# Fitting a minibinder to a proteinase inhibitor loop

How does a small protein grip a loop in which greasy side chains sit among charges and exposed backbone? It must cover the nonpolar groups while supplying partners for any polar ones it takes out of water. The target posing this problem is proteinase inhibitor I13 from Eucalypteae, or possibly one domain of it.

Target sequence: MGDITKHPYPPCYNGRLCDSRECCFDSKDRVRVEWPELVGQNGEKAKAVIEKDNAYVTVILIRVKKEIGFTDFCCNRVYVWIDEKGNVFQMPLVG

Starting binder: LSLRERVLAIAKIVFYKLRKKYSEDKAYELMYYFASLLDRMGLSNQVINFDGVDDNPSEDDYPSEAVEIAKYYLKKIEKMVQ

Backbone model:
């Protein structure tokens, strides 16, 4: 198992009943929930940046057209879709 | 086999049957309905991959249990997209 997560299956954030990034963290946490600047960059580098910027999340890399993620909303998850070259395909977001 | 490994085997069967019935792009789209049926199974930190599905697969390439479970999910997906 590549360490795409720090747990076999890290929990979605169950302490908050929310379906949006705004309610995942309060303003005092001062953590990022989106990374527009990472579009086009290497996916593994993006994972390292994201997990350093937000200690509450685990990044899951997803290969466009070859893999899918799940449809729930998780405050502790960031999907990073990567293209065939391994570069970030769309803006990473918490959820 | 772990839950993840069993789910991946089922996913490959569902994908190739959808691809055969529709198209590769439509099958990919429909796999998100498959994923939605797996909510709350504790797999939210995983991905579902369907690499290595041959252009001409056979049911004999897969365990019969996985084939039967895949048929169940295909029926559910088809009802969802009515």
């Amino acid at each position: 198992m590549g360490d795409i997560t720090k747990h076999p299956y890290p929990p979605c954030y169950n302490g908050r009943l929310c379906d949006s990034r705004e309610c995942c963290f309060d303003s005092k946490d001062r953590v990022r929930v989106e990374w527009p600047e990472l579009v086009g960059q290497n996916g593994e580098k993006a994972k390292a940046v994201i997990e350093k910027d937000n200690a509450y999340v685990t990044v899951i890399l997803i290969r466009v057209k070859k893999e899918i993620g799940f449809t729930d909303f998780c405050c502790n998850r960031v999907y990073v879709w990567i293209d065939e070259k391994g570069n970030v395909f769309q803006m990473p977001l918490v959820g | 086999l772990s839950l993840r490994e069993r789910v991946l085997a089922i996913a490959k069967i569902v994908f190739y049957k959808l691809r055969k019935k529709y198209s590769e792009d439509k099958a990919y789209e429909l796999m998100y309905y498959f994923a939605s049926l797996l909510d709350r199974m504790g797999l939210s930190n995983q991905v579902i991959n369907f690499d290595g599905v041959d252009d001409n697969p056979s049911e004999d390439d897969y365990p019969s249990e996985a084939v039967e479970i895949a048929k169940y999910y295909l029926k559910k997906i088809e009802k969802m997209v009515q």

All structures and binding effects here are computed, and none has been checked by experiment.

The 82-residue binder initially meets the target with its second helix and the loop that follows. Binder Asp25 and Asp51 form salt bridges with target Lys65 and Arg63, while nonpolar side chains gather around target Ile68 and Phe70. Each step mutates the incumbent, the best binder so far.

## Step 1: L43G

Q: What happens when the binder's loop residue Leu43 becomes glycine?

A: The variant underperforms in silico, so the starting design stays. Leu43 rests against target Phe70, whereas the glycine version finds no reliable placement. Removing nonpolar surface and loosening the backbone may both contribute.

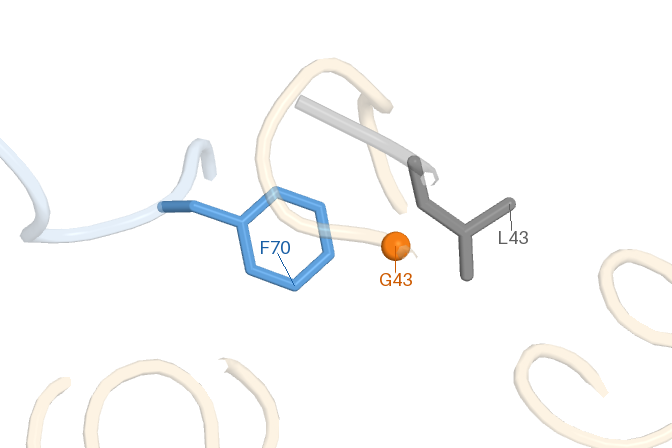
L43G beside target Phe70, with the old side chain gray, the new one orange and target residues blue. The close-ups each come from a single predicted structure, whose polar contacts are dashed; the text counts only contacts that most of the models share.

## Step 2: S44D+Q46M

Q: How does the loop take an aspartate and a methionine together?

A: The modelled interface improves, and both mutations are kept. Binder Met46 settles against target Phe70, which glutamine only grazed. Asp44 gives up serine's hydrogen bonds to target Asp72 and Arg77, but binder Arg40 gains a salt bridge with Asp72, and binder Asp39 no longer crowds that like charge. Neither mutation can be credited alone.

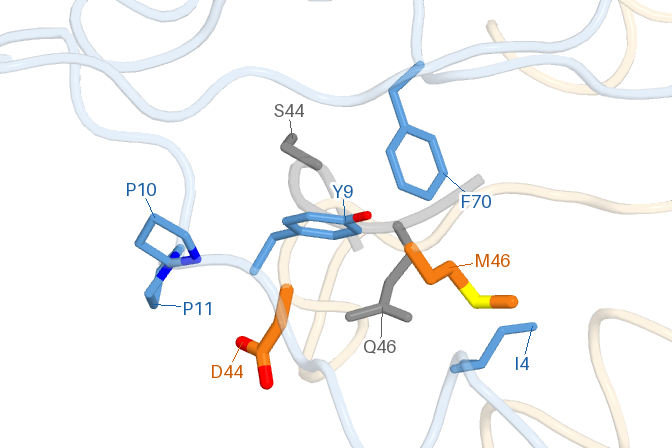
S44D+Q46M near target Pro10, Pro11 and Phe70, with the old binder overlaid on the new pose.

## Step 3: N45A+M46K

Q: What about alanine and lysine at neighboring loop positions?

A: The pair comes out far behind in the prediction and is dropped. No dependable pose emerges. Alanine cannot supply binder Asn45's hydrogen bond to the backbone of target Pro10, and lysine brings charge where Met46 meets target Phe70. Either could be responsible.

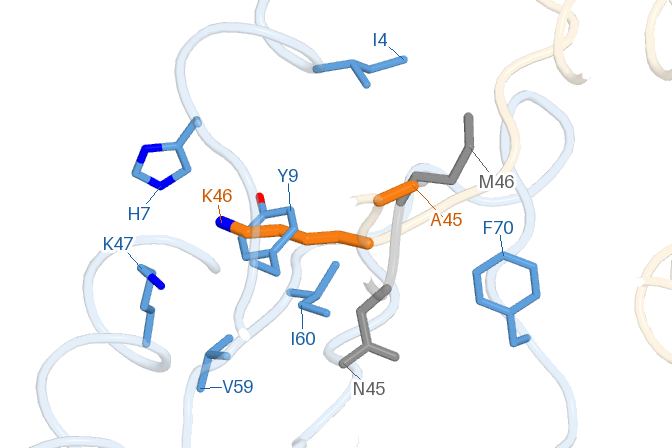
N45A+M46K with target Tyr9, Ile60 and Phe70.

## Step 4: Y32F+N45Y

Q: Suppose helix 2 loses a hydroxyl while the loop gains a ring?

A: The modelled interface deteriorates, and the incumbent stays. Binder Phe32 keeps its contact with target Ile68 and adds Trp81. Binder Tyr45 leans on target Tyr9, surrendering asparagine's hold on Pro10 and Ile60. The new aromatic contacts apparently do not compensate, though the two mutations' effects cannot be separated.

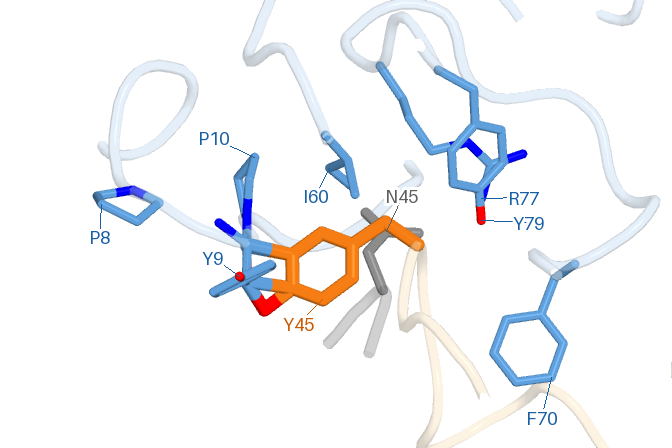
N45Y with target Tyr9, Pro10 and Ile60.

## Step 5: M46L+F50M

Q: What comes of exchanging two nonpolar loop residues for others?

A: The exchange is computed to be strongly unfavorable and is discarded. In the incumbent, Met46 touches target Phe70 and Phe50 lies along target Lys66, Glu67 and Ile68. The variant has no trustworthy pose, so the cause is unclear, but staying nonpolar is evidently no guarantee.

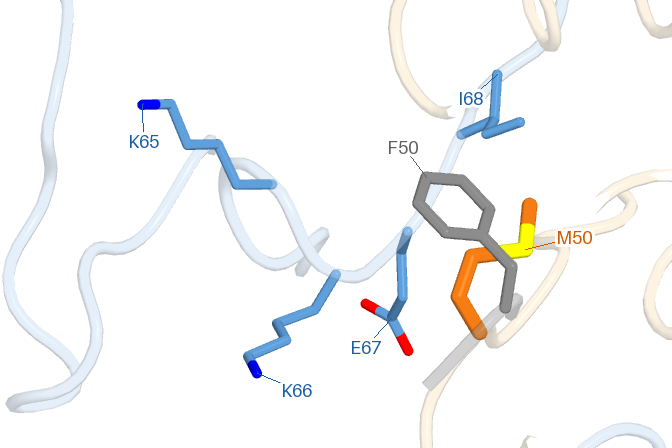
F50M beside target Lys65 through Ile68.

## Step 6: F50L

Q: And leucine at loop position 50, by itself?

A: This design is predicted to bind more tightly and becomes the incumbent. Leucine sheds the ring's packing but retains the backbone hydrogen bond to target Lys66. Binder Asp51 adds another to Lys66, and binder Asn49 bonds to target Arg63. The smaller side chain may let its neighbors settle closer.

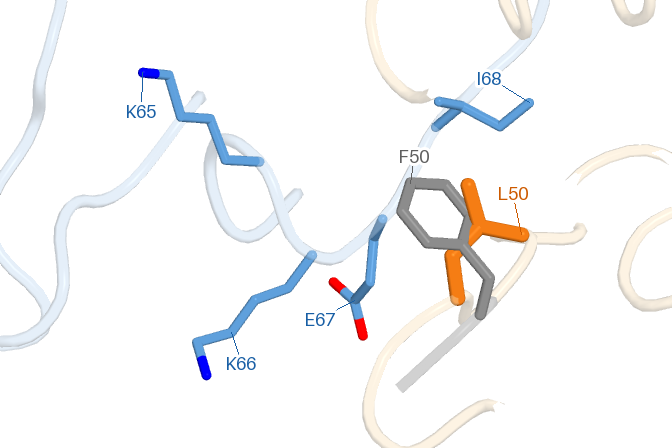
F50L beside target Lys65 through Ile68.

## Step 7: A35S

Q: What does a hydroxyl do at position 35 of helix 2?

A: The prediction is essentially unchanged, so alanine stays. Binder Ala35 only brushes the target from Ile68 to Thr71, while serine hydrogen-bonds to the backbone of Gly69. That bond may merely repay the cost of taking a hydroxyl out of water.

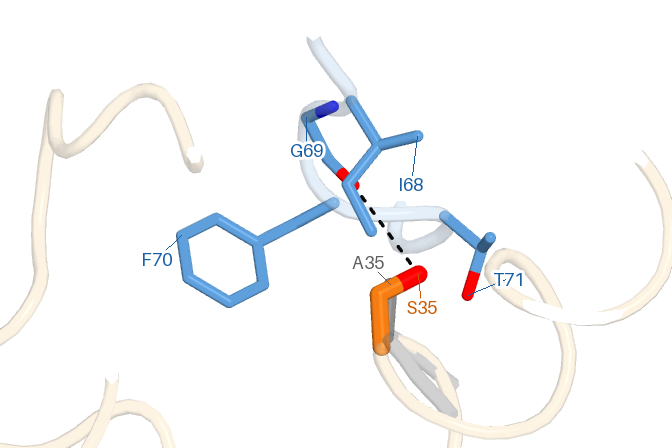
A35S with target Ile68 through Thr71.

## Step 8: R40V

Q: How does valine compare with arginine at loop position 40?

A: Valine outperforms in silico and is carried forward. Binder Arg40 forms a salt bridge with target Asp72 and touches Tyr13 and Phe70, but also approaches the positive Arg77. Valine keeps only the Phe70 contact. Binder Asn45 now hydrogen-bonds to target Pro10 and Arg77, and binder Tyr32 to target Trp81. Relieving repulsion plausibly outweighs losing the salt bridge.

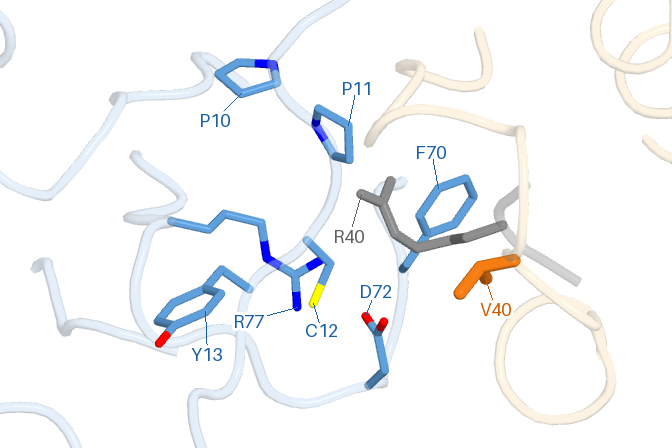
R40V with target Phe70, Asp72 and Arg77.

## Step 9: M46A

Q: What follows from trimming the loop's Met46 to alanine?

A: Predicted binding is weaker, and methionine stays. Binder Ala46 touches target Ile60 and makes a backbone hydrogen bond to Tyr79, but leaves Phe70. Binder Tyr28 also loses target Glu67 and Ile68. Methionine's reach to Phe70 may help seat the wider interface.

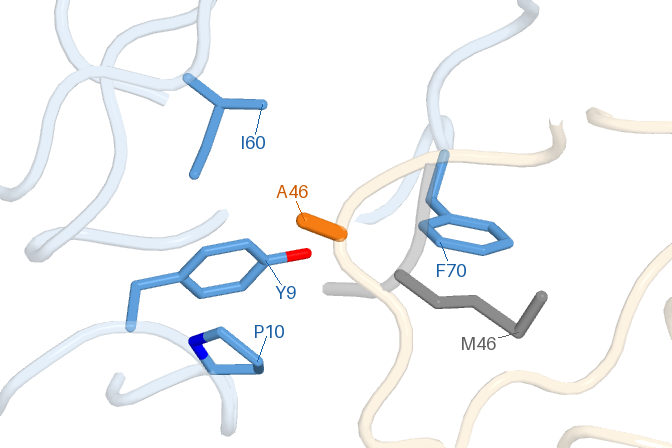
M46A with target Ile60 and Phe70.

## Step 10: R4M

Q: What does methionine do in place of Arg4, in helix 1?

A: It comes out far behind in the prediction and is rejected. Binder Arg4 only skims target Ile4, and methionine makes no lasting contact. Binder Asp44 moves near target Asp72, a possible repulsion, but these contacts hardly explain so large a loss.

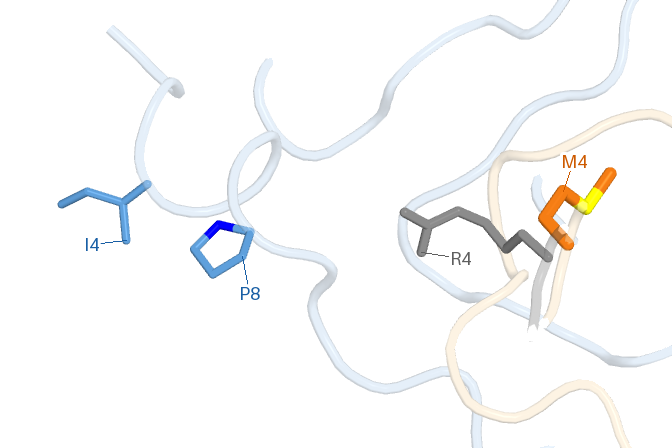
R4M with target Ile4 and Pro8.

## Step 11: A35D

Q: How does aspartate fare at position 35 of helix 2?

A: It is computed to be highly unfavorable, and alanine remains. Binder Ala35 lies lightly against target Ile68, Gly69 and Thr71, while the variant cannot be placed with confidence. A spot that accepts neutral serine probably cannot accommodate a larger, charged group that needs water.

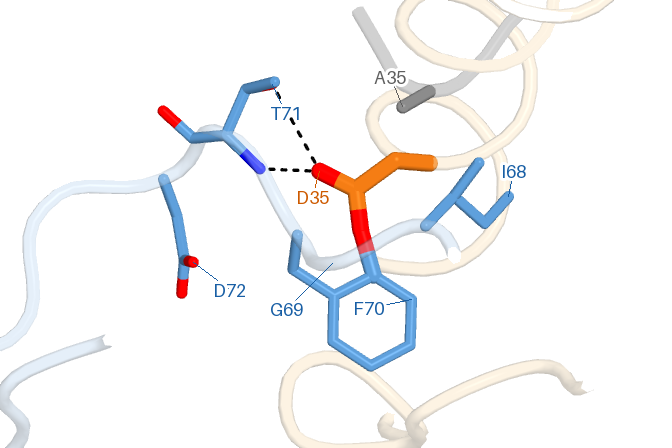
A35D with target Ile68 through Asp72.

## Step 12: L43G+N45Q

Q: What if glycine at 43 accompanies a longer amide at 45?

A: The modelled interface deteriorates sharply, so neither is kept. Binder position 43 again loses target Phe70. Binder Gln45 preserves the bond to target Pro10 but exchanges Ile60 and Arg77 for Cys12. Glycine's earlier result makes it a suspect, although glutamine may share the blame.

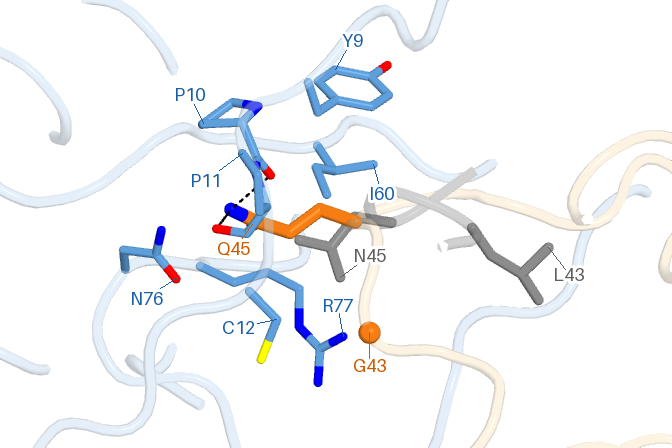
L43G+N45Q with target Pro10, Cys12, Ile60 and Arg77.

## Step 13: I48K

Q: What happens when lysine replaces the loop's Ile48?

A: The variant badly underperforms in silico and is set aside, with no credible pose. Binder Ile48 touches both target Ile68 and Phe70 while pairing its backbone with Ile68. Lysine could keep that backbone bond in principle, but its charge likely suits such greasy surroundings poorly.

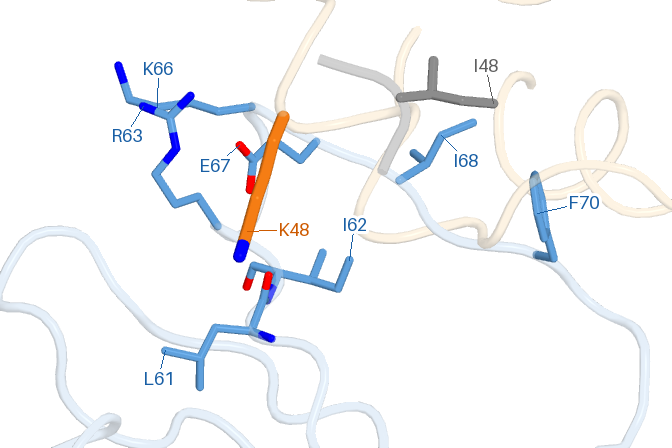
I48K with target Glu67, Ile68 and Phe70.

## Step 14: K12Y+A35G

Q: What about tyrosine in helix 1 with glycine in helix 2?

A: Much weaker binding is predicted, and the incumbent stands. Neither residue at binder position 12 holds the target, and Gly35, like alanine, only grazes it. Yet the pose shifts, and binder Tyr28 loses target Glu67 and Ile68. Glycine may loosen the helix, but tyrosine's role is unresolved.

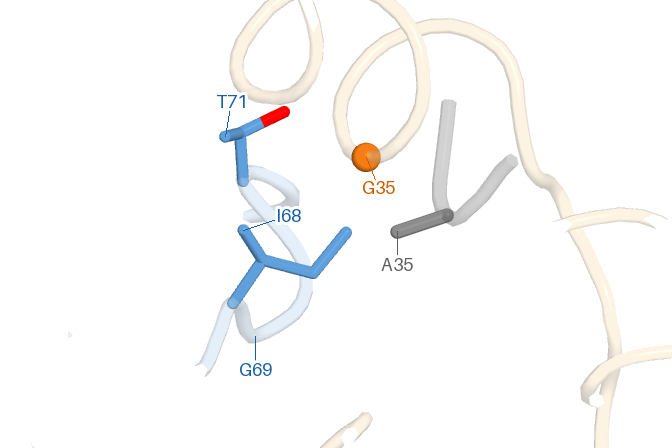
A35G with target Ile68, Gly69 and Thr71.

## Step 15: Y28Q+L50W

Q: Suppose a ring leaves helix 2 and another enters the loop?

A: The combination falls far behind in the prediction and is abandoned, without a convincing pose. Binder Tyr28 hydrogen-bonds to the backbone of target Lys65 and Glu67 and covers Ile68, a dual role glutamine would struggle to fill. Tryptophan could also crowd binder position 50's backbone pairing with target Lys66.

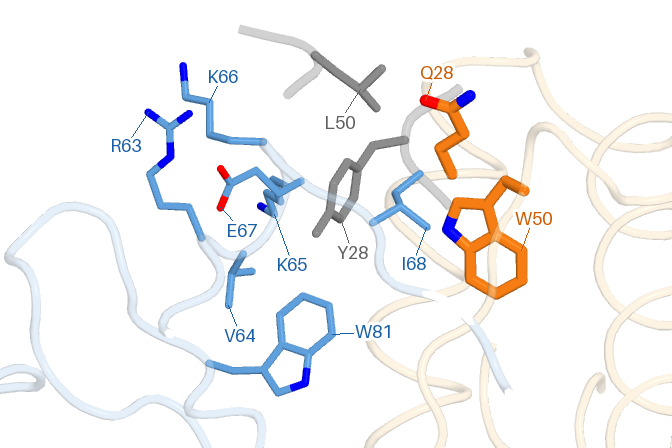
Y28Q+L50W with target Lys65 through Ile68.

## Step 16: V47I

Q: What does one extra carbon do at loop position 47?

A: The mutation is computed to be very unfavorable, so valine stays. Both side chains touch target Ile62 and Glu67, but binder Tyr32 and Asn45 lose their hydrogen bonds to target Trp81 and Pro10, respectively. The added bulk may nudge a snug fit out of alignment.

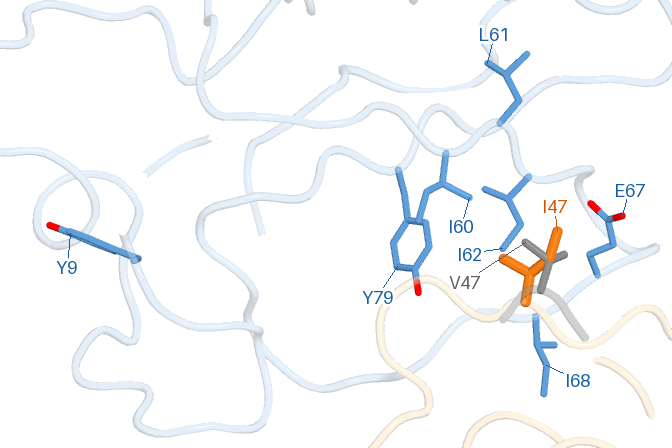
V47I with target Ile62 and Glu67.

## Step 17: N45D

Q: How does an acid compare with the amide at loop position 45?

A: Aspartate underperforms in silico, and asparagine is retained. Binder Asp45 contacts target Tyr9 instead of Pro10, Ile60 and Arg77, and binder Val40 loses target Phe70. Although attraction to Arg77 might be expected, a carboxylate cannot donate a hydrogen bond to Pro10's carbonyl, which may explain the loss.

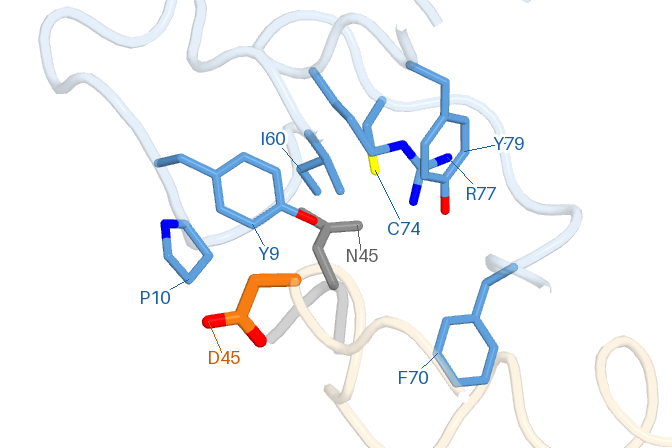
N45D with target Tyr9, Pro10, Ile60 and Arg77.

## What this target wants

The best design comes from step 8 and carries R40V+S44D+Q46M+F50L. It far outperforms the start in silico, with a confidently modelled interface.

Final binder: LSLRERVLAIAKIVFYKLRKKYSEDKAYELMYYFASLLDVMGLDNMVINLDGVDDNPSEDDYPSEAVEIAKYYLKKIEKMVQ

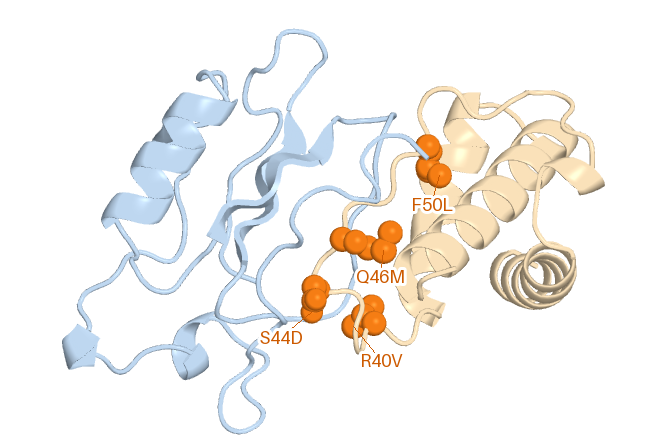
The final complex, with the target pale blue, the binder pale orange and the mutated side chains as orange spheres.

The predictions favor a nonpolar collar around target Phe70, made of binder Leu38, Val40, Leu43, Met46 and Ile48. Target Ile68 is covered by binder Tyr28, Met31, Tyr32 and Ile48, with the tyrosines also supplying hydrogen bonds.

Binder Ile48, Leu50 and Asp51 pair with the target's backbone. Charges sit at the margins, where binder Asp25 meets target Lys65 and binder Asp51 meets target Arg63 and Lys66.

Fit matters as much as chemical class. The models prefer a short, neutral amide at binder position 45 to bridge target Pro10 and Arg77, valine at 47, leucine at 50, and alanine or serine at 35. They disfavor charge at 35 or 48, arginine at 40, stripping the side chains at 43 or 46, and extra bulk at 47.